Engineer: The target is the nucleoid-associated protein YbaB from Streptosporangiaceae, possibly just one domain of it: MEEHELLGLAERLPEALAEMEAAVEAWSGRRFHGTADEGRVVATVDALGSLLDLEIHVLSRRRLDGASLGEAVVAAVGAAEEAAARAKDEMMHGLRLGSLPSLGELLGGARRDFERRSGFPA

The starting design is a 69-residue minibinder: PSLEEFIEVMRRFHRLLRRIRRVLEEEGEGEEADRELDRALRRLARIFLIIFPDADVDVDELVDFVKSQ

The predicted pose of the binder on its target:
Amino acid sequence: MEEHELLGLAERLPEALAEMEAAVEAWSGRRFHGTADEGRVVATVDALGSLLDLEIHVLSRRRLDGASLGEAVVAAVGAAEEAAARAKDEMMHGLRLGSLPSLGELLGGARRDFERRSGFPA
Amino acid sequence: PSLEEFIEVMRRFHRLLRRIRRVLEEEGEGEEADRELDRALRRLARIFLIIFPDADVDVDELVDFVKSQ
């Protein structure tokens, strides 16, 4: 990278970091839901996938045996965690530092290049 | 992505900051560059620790580790 490009990056860094901080702040406050048993079991997780709430409609409690209710809870929680994981990945791939590769591209590009050449997950 | 992958991002970012620092020092702005670039590294470290709250380090420790590379 040439000197004039480096100086240009230095001038843009404070704003790029502010944009990243805002994106991470917005993401960190999100909640994600997963459902099972036709919406009668609902799990809510935070942005990191930690369980915050679990709602089980009375019909699920009365109609499902213990094993089936347990399976519904696992499914609802799993769906919520997957939604949180997707949102985190999308947020990370959207982060940018001006002329620098985005954080998502920097992390994903190096990992994907390894996976393509080797055939193994990183 | 793992914390290790983000540490590698921090290392690459730090190497870029050092290149910028050298250019600014050649222009007589080395001391201001040191302060501004340290601040930028700390801001990125804080961002990473919000994403990875289980890292069991604080901003100072993460920045010191990256600079020691």

How does it sit?

Analyst: The structures and binding outcomes here are all computed, not measured. The binder uses two helices. On the first, F6, V9, F13, L16, I20 and V23 lie against a leucine-rich target surface that includes L6, L7, L9, L13 and L107. On the second, R43, I47, I50 and I51 follow the target helix from P14 to V24, with I51 also reaching target M91 and M92.

Engineer: Should I expect V23K+R43M to leave binding intact, or change it?

Analyst: Change it, much for the worse, by prediction. Binder V23 originally rests on target E3 and L7, while R43 hydrogen-bonds to the backbone of target P14, lies against L17 and forms a salt bridge with E21. The variant cannot be placed reliably, and neither substitution can be blamed alone.

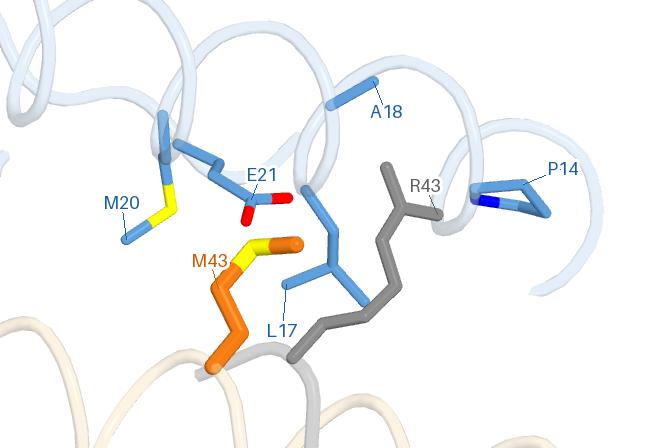
R43M is shown with target P14, L17, A18, M20 and E21, the old side chain in gray, the new in orange and the target's residues in blue. Only one of the repeated predictions is pictured each time, with dashes for its possible hydrogen bonds; some don't hold up in repeat predictions, and the text doesn't count them.

Engineer: I'm thinking about E26R for the binder. Worth it?

Analyst: Probably, yes. A gain in binding is predicted. On the first helix, E26 puts a negative charge near target E3, and arginine turns that likely repulsion into a salt bridge. E26R is carried forward.

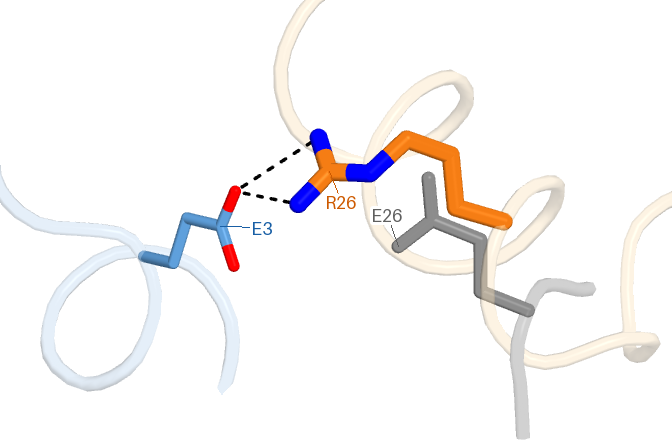
E26R is shown beside target E3.

Engineer: How does the L17F variant stack up against the best design so far?

Analyst: Far behind it on predicted binding. The binder's L17, on the first helix, only grazes target L13, and with phenylalanine no dependable binding arrangement emerges. The ring may not fit, but so light a contact doesn't explain the loss.

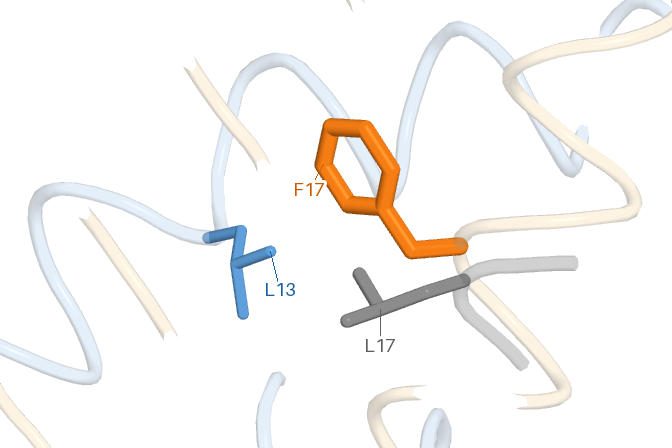
Binder L17F is shown beside target L13.

Engineer: Would you expect R19M to help this binder engage the target?

Analyst: No, it is expected to hinder engagement badly. Binder R19 hydrogen-bonds to the backbone of target M1 and leans on L6. Methionine keeps only the L6 contact, which suggests that a purely nonpolar side chain is not enough beside the target's N-terminus.

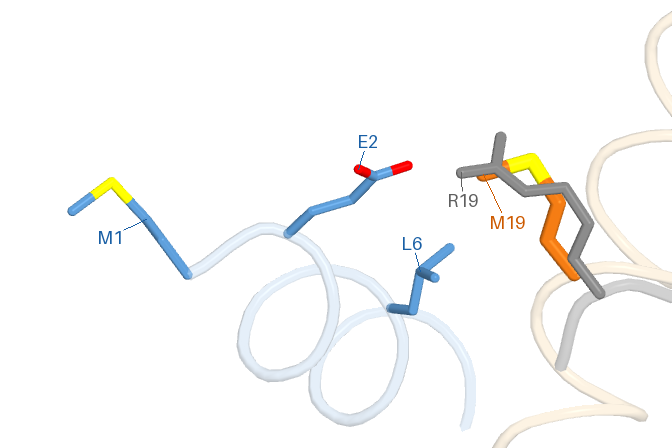
R19M is shown with target M1, E2 and L6.

Engineer: Summarise the binding consequence of E5F.

Analyst: Reduced binding is predicted. Early in the first helix, E5 forms a salt bridge with target R111. Phenylalanine instead lies against target A110, R111, F114 and A122, while binder R43 gains target A18 and binder I47 gains target V24. More contact is no benefit here, perhaps because the position suits a polar residue.

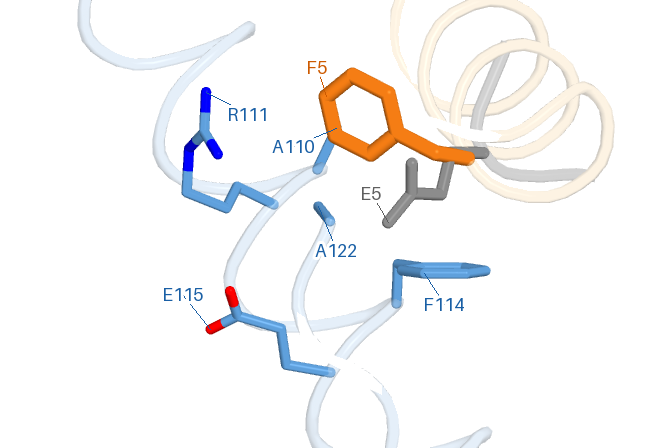
E5F is shown with target A110, R111, F114, E115 and A122.

Engineer: How would R43V change the interaction?

Analyst: It would weaken it greatly in the prediction, leaving the binder's placement uncertain. Valine can supply neither the hydrogen bond to target P14 nor the salt bridge to E21. This substitution stands alone, so it points to a need for arginine's reach and polar tip.

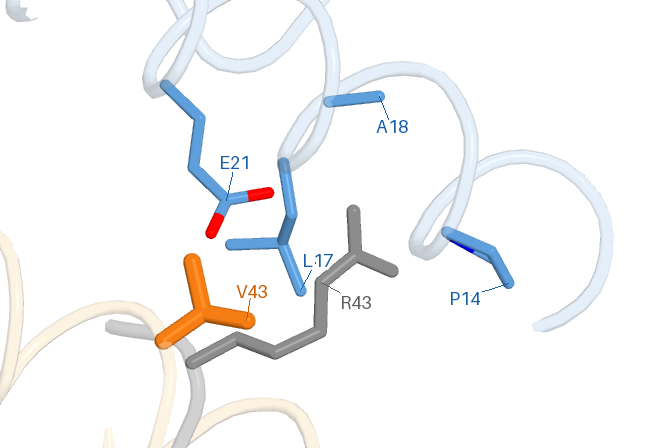
R43V is shown with target P14, L17, A18 and E21.

Engineer: Should I expect V23A to leave binding intact, or change it?

Analyst: Change it for the better, as modelled. Valine touches target E3 and L7, and alanine keeps both and adds L6. Binder I20 also gains target L9, and binder E27 gains target L7. The smaller side chain plausibly lets the helices settle closer. V23A joins E26R.

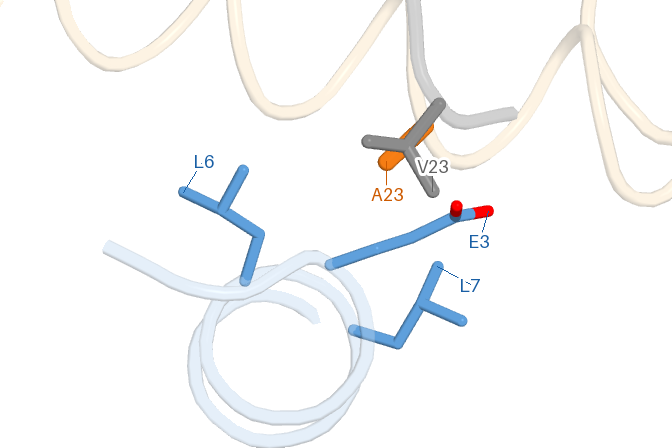
V23A is shown with target E3, L6 and L7.

Engineer: Is L16F worth making?

Analyst: Probably not; binding is predicted to fall. Binder L16 sits against target L9, and phenylalanine reaches L6 as well. However, binder R19 loses target L6 and binder I20 loses target L9, so the ring seems to gain its contact at its neighbours' expense.

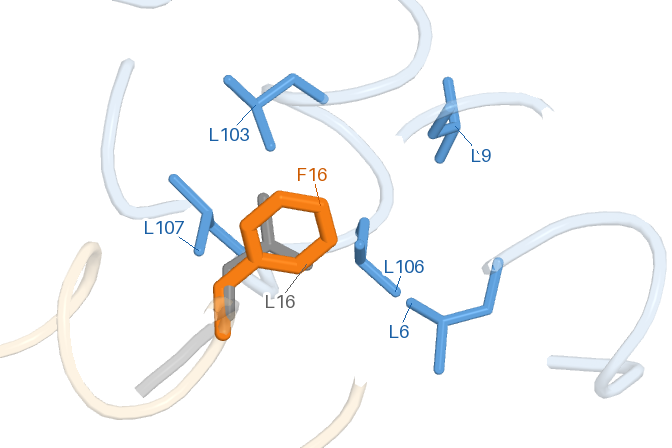
L16F is shown with target L6, L9, L103, L106 and L107.

Engineer: How does R26H compare with the best design so far?

Analyst: Roughly level in predicted binding. The salt bridge to target E3 becomes a hydrogen bond, suggesting that a polar partner can serve without a full positive charge. R26 stays.

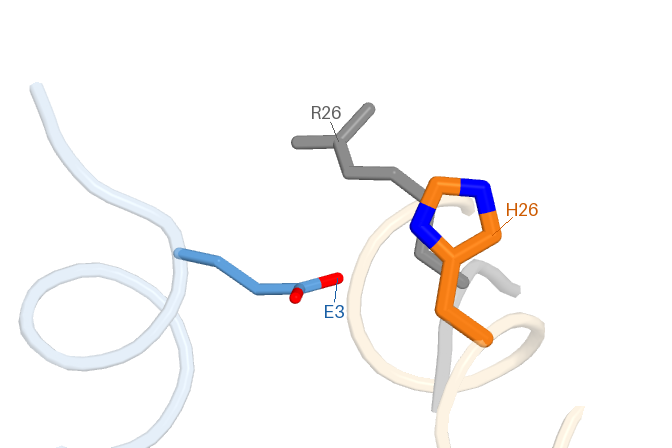
R26H is shown beside target E3.

Engineer: Would you expect E5R to help engagement?

Analyst: No, I'd expect it to hinder engagement. In the best design so far, E5 rests against target F114, without its earlier salt bridge. Arginine finds no lasting contact, and repulsion from target R111 may contribute.

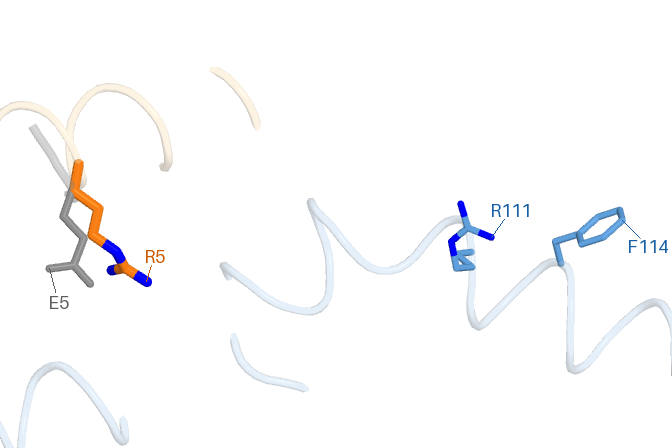
E5R is shown with target R111 and F114.

Engineer: Sum up what S68A does to binding.

Analyst: Essentially unaltered binding is predicted. The position lies in a loop at the binder's C-terminal end, where neither serine nor alanine holds on to the target. S68 stays.

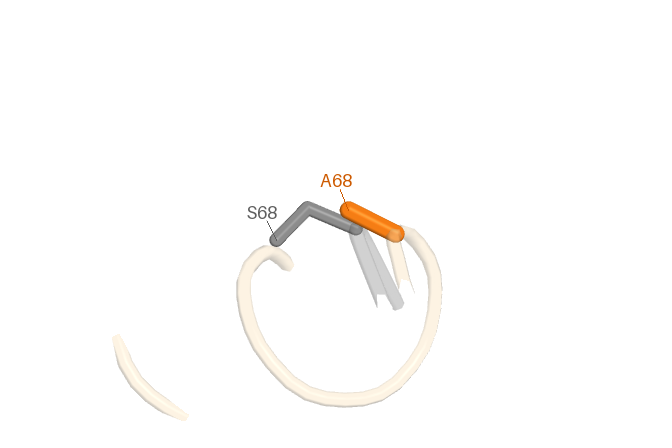
S68A is shown with no target residue close enough to draw.

Engineer: How would V9M change the interaction?

Analyst: It likely wouldn't, going by the prediction. Binder V9 sits against target L107, whereas methionine only brushes target M20 and L95, and binder I20 loses target L9. The contacts don't explain why this costs so little. V9 stays.

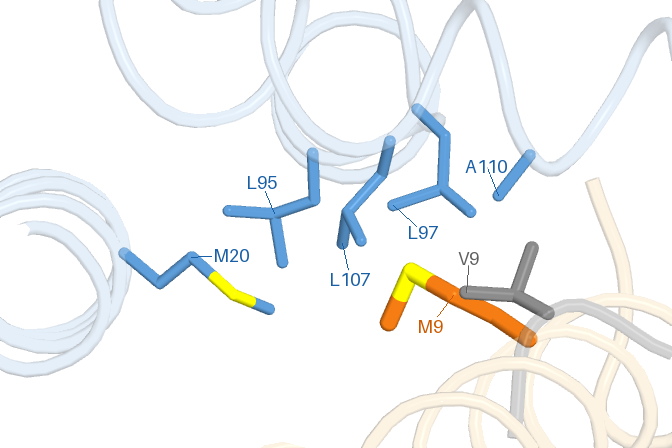
V9M is shown with target M20, L95, L97, L107 and A110.

Engineer: Should R19K leave binding intact, or change it?

Analyst: Leave it about intact, by prediction. Lysine keeps the contact with target L6 and loses the hydrogen bond to M1, just as methionine does. Since methionine fares so much worse, I infer that positive charge matters more than that particular bond. R19 stays.

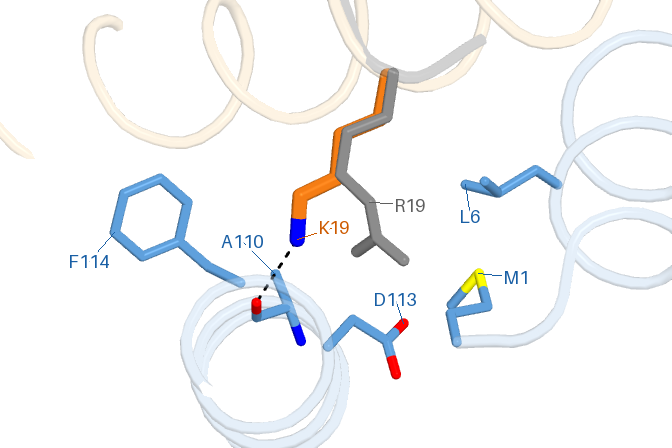
R19K is shown with target M1, L6, A110, D113 and F114.

Engineer: I'm thinking about A23S. Worth it?

Analyst: Probably not; binding is predicted to fall sharply. Serine still meets target E3 and L7 but loses L6, while binder I20 loses target L9 and binder E27 loses target L7. Those are the contacts that come with alanine. Small size is apparently not enough, perhaps because a hydroxyl is costly to bury among leucines.

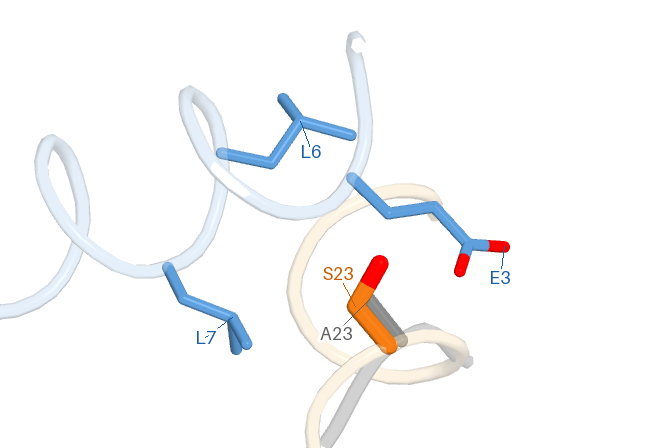
A23S is shown with target E3, L6 and L7.

Engineer: How does the E5N variant stack up against the best design so far?

Analyst: Roughly level, as computed. Asparagine gives up the contact with target F114 and makes no stable replacement. Arginine loses it too and fares worse, so its penalty probably comes from its charge or size. E5 stays.

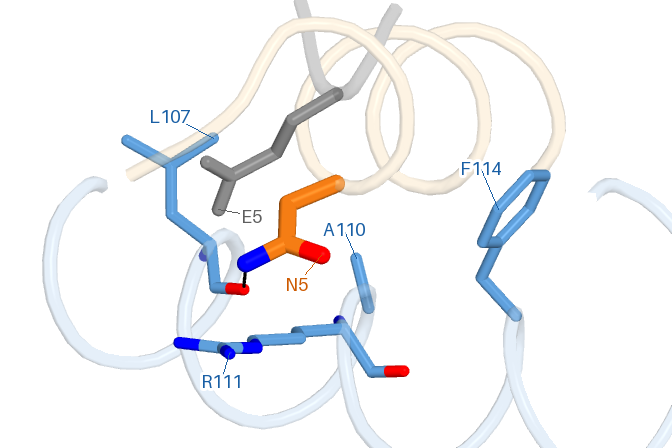
E5N is shown with target L107, A110, R111 and F114.

Engineer: Would you expect F6V+E27R to help the binder engage?

Analyst: Yes, it is expected to help a great deal. These sit at opposite ends of the first helix. Binder R27 keeps the contact with target L7 and removes a negative charge near E3, though without forming a salt bridge. Binder F6 rests on target M92, while valine has no consistent partner.

Elsewhere, binder V9 gains target L106, and binder F13 trades target L13 for L100 and L106. Binder P1 loses target M92, and binder A23 loses target E3. Charge relief and repacking could both contribute, but no variant separates the substitutions. Both are carried forward.

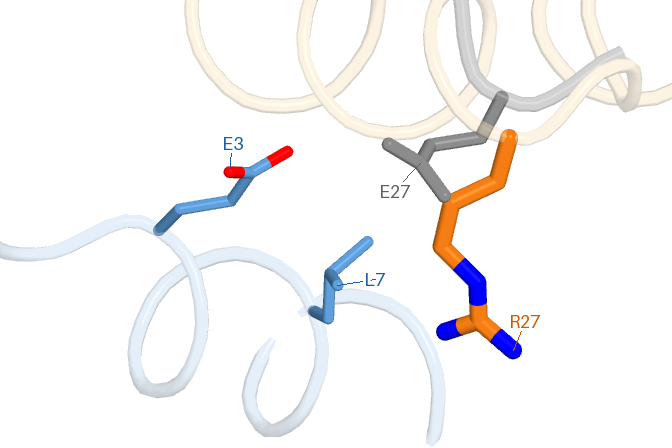
E27R is shown with target E3 and L7.

Engineer: Summarise the binding consequence of I51G.

Analyst: Greatly reduced binding is predicted. At the end of the second helix, I51 nestles among target V24, M91 and M92. Glycine keeps only the backbone hydrogen bond to target K88, and the binder shifts. Its P1, R12 and F13 lose target L107, L106 and L100 respectively, and new contacts with target L13, E3 and W27 don't compensate. The isoleucine looks like a hydrophobic anchor.

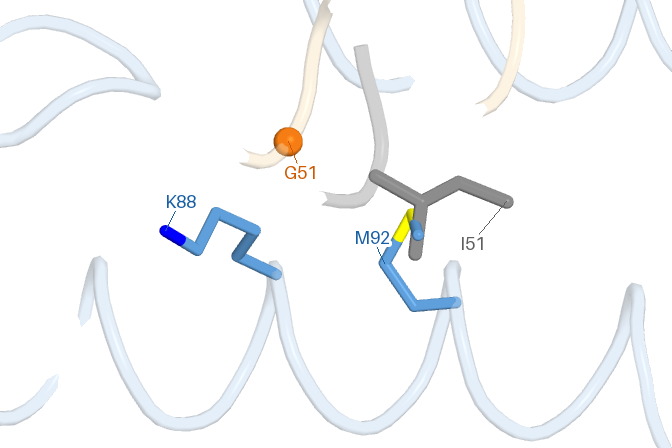
I51G is shown with target K88 and M92, the old binder laid onto the new pose.

Engineer: How would E5D change the interaction?

Analyst: Little or no change is predicted. Binder E5 now only skims target L107, A110, R111 and F114, and the shorter aspartate skims L107 and R111. With the charge preserved, there seems little to lose. E5 stays.

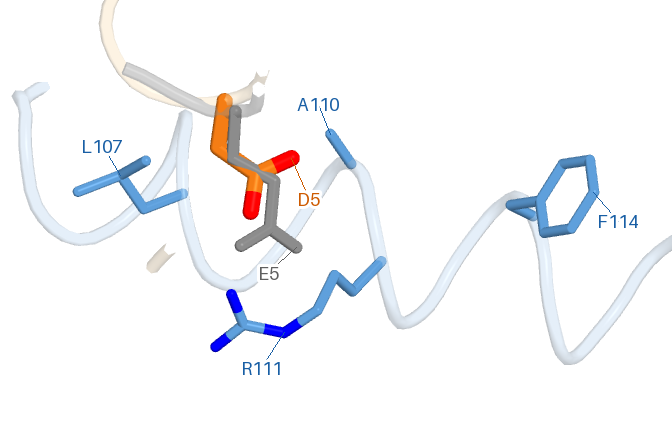
E5D is shown with target L107, A110, R111 and F114.

Engineer: Should I expect L44V to leave binding intact, or change it?

Analyst: Change it for the worse, as modelled. On the second helix, L44 presses against target L17 and M20, while valine scarcely reaches L17. Binder R12 swaps target L106 for a salt bridge with D113, binder F13 swaps target L100 and L106 for L13, and binder A23 regains target E3. Valine appears too short to maintain the packing, so L44 stays.

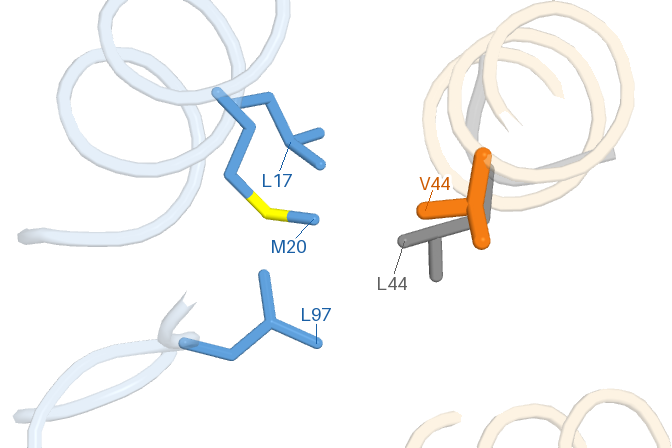
L44V is shown with target L17, M20 and L97.

Engineer: Which design is best overall?

Analyst: The one carrying F6V+V23A+E26R+E27R. Its interface is confidently modelled, and its predicted binding is far better than the starting design's: PSLEEVIEVMRRFHRLLRRIRRALERRGEGEEADRELDRALRRLARIFLIIFPDADVDVDELVDFVKSQ

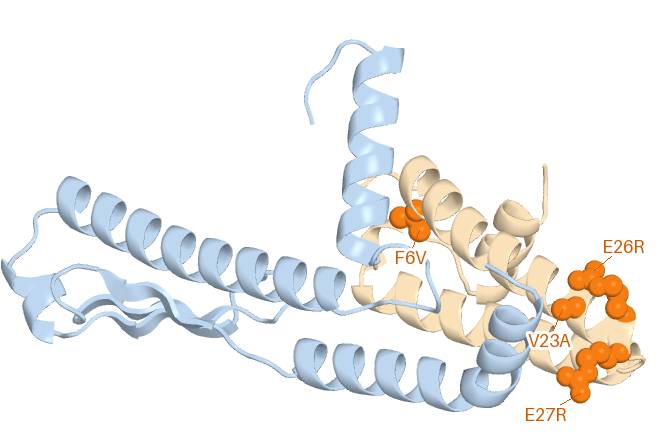
The final complex is shown with the target pale blue, the binder pale orange and the side chains that differ from the start as orange spheres.

Engineer: So what does this target want from a binder?

Analyst: The predictions favor a closely fitted hydrophobic face. On the binder's first helix, V9, F13, L16, I20 and L24 cover the target's leucines, and position 23 does best with small, nonpolar alanine. On the second, L44 needs the length to reach target L17 and M20, and I51 the bulk to meet target V24, M91 and M92.

Around that face, they favor positive or hydrogen-bonding side chains on the binder: arginine at 43 for target E21, arginine or lysine at 19, and arginine or histidine at 26 for target E3. Binder R27 and V6 are supported only as a pair. Binder position 5 accepts glutamate, aspartate or asparagine, 9 tolerates methionine and 68 tolerates alanine.

They disfavor glutamate at binder position 26, phenylalanine at 5, 16 or 17, arginine at 5, serine at 23, nonpolar replacements at 19 or 43, and trimming the side chains at 44 or 51.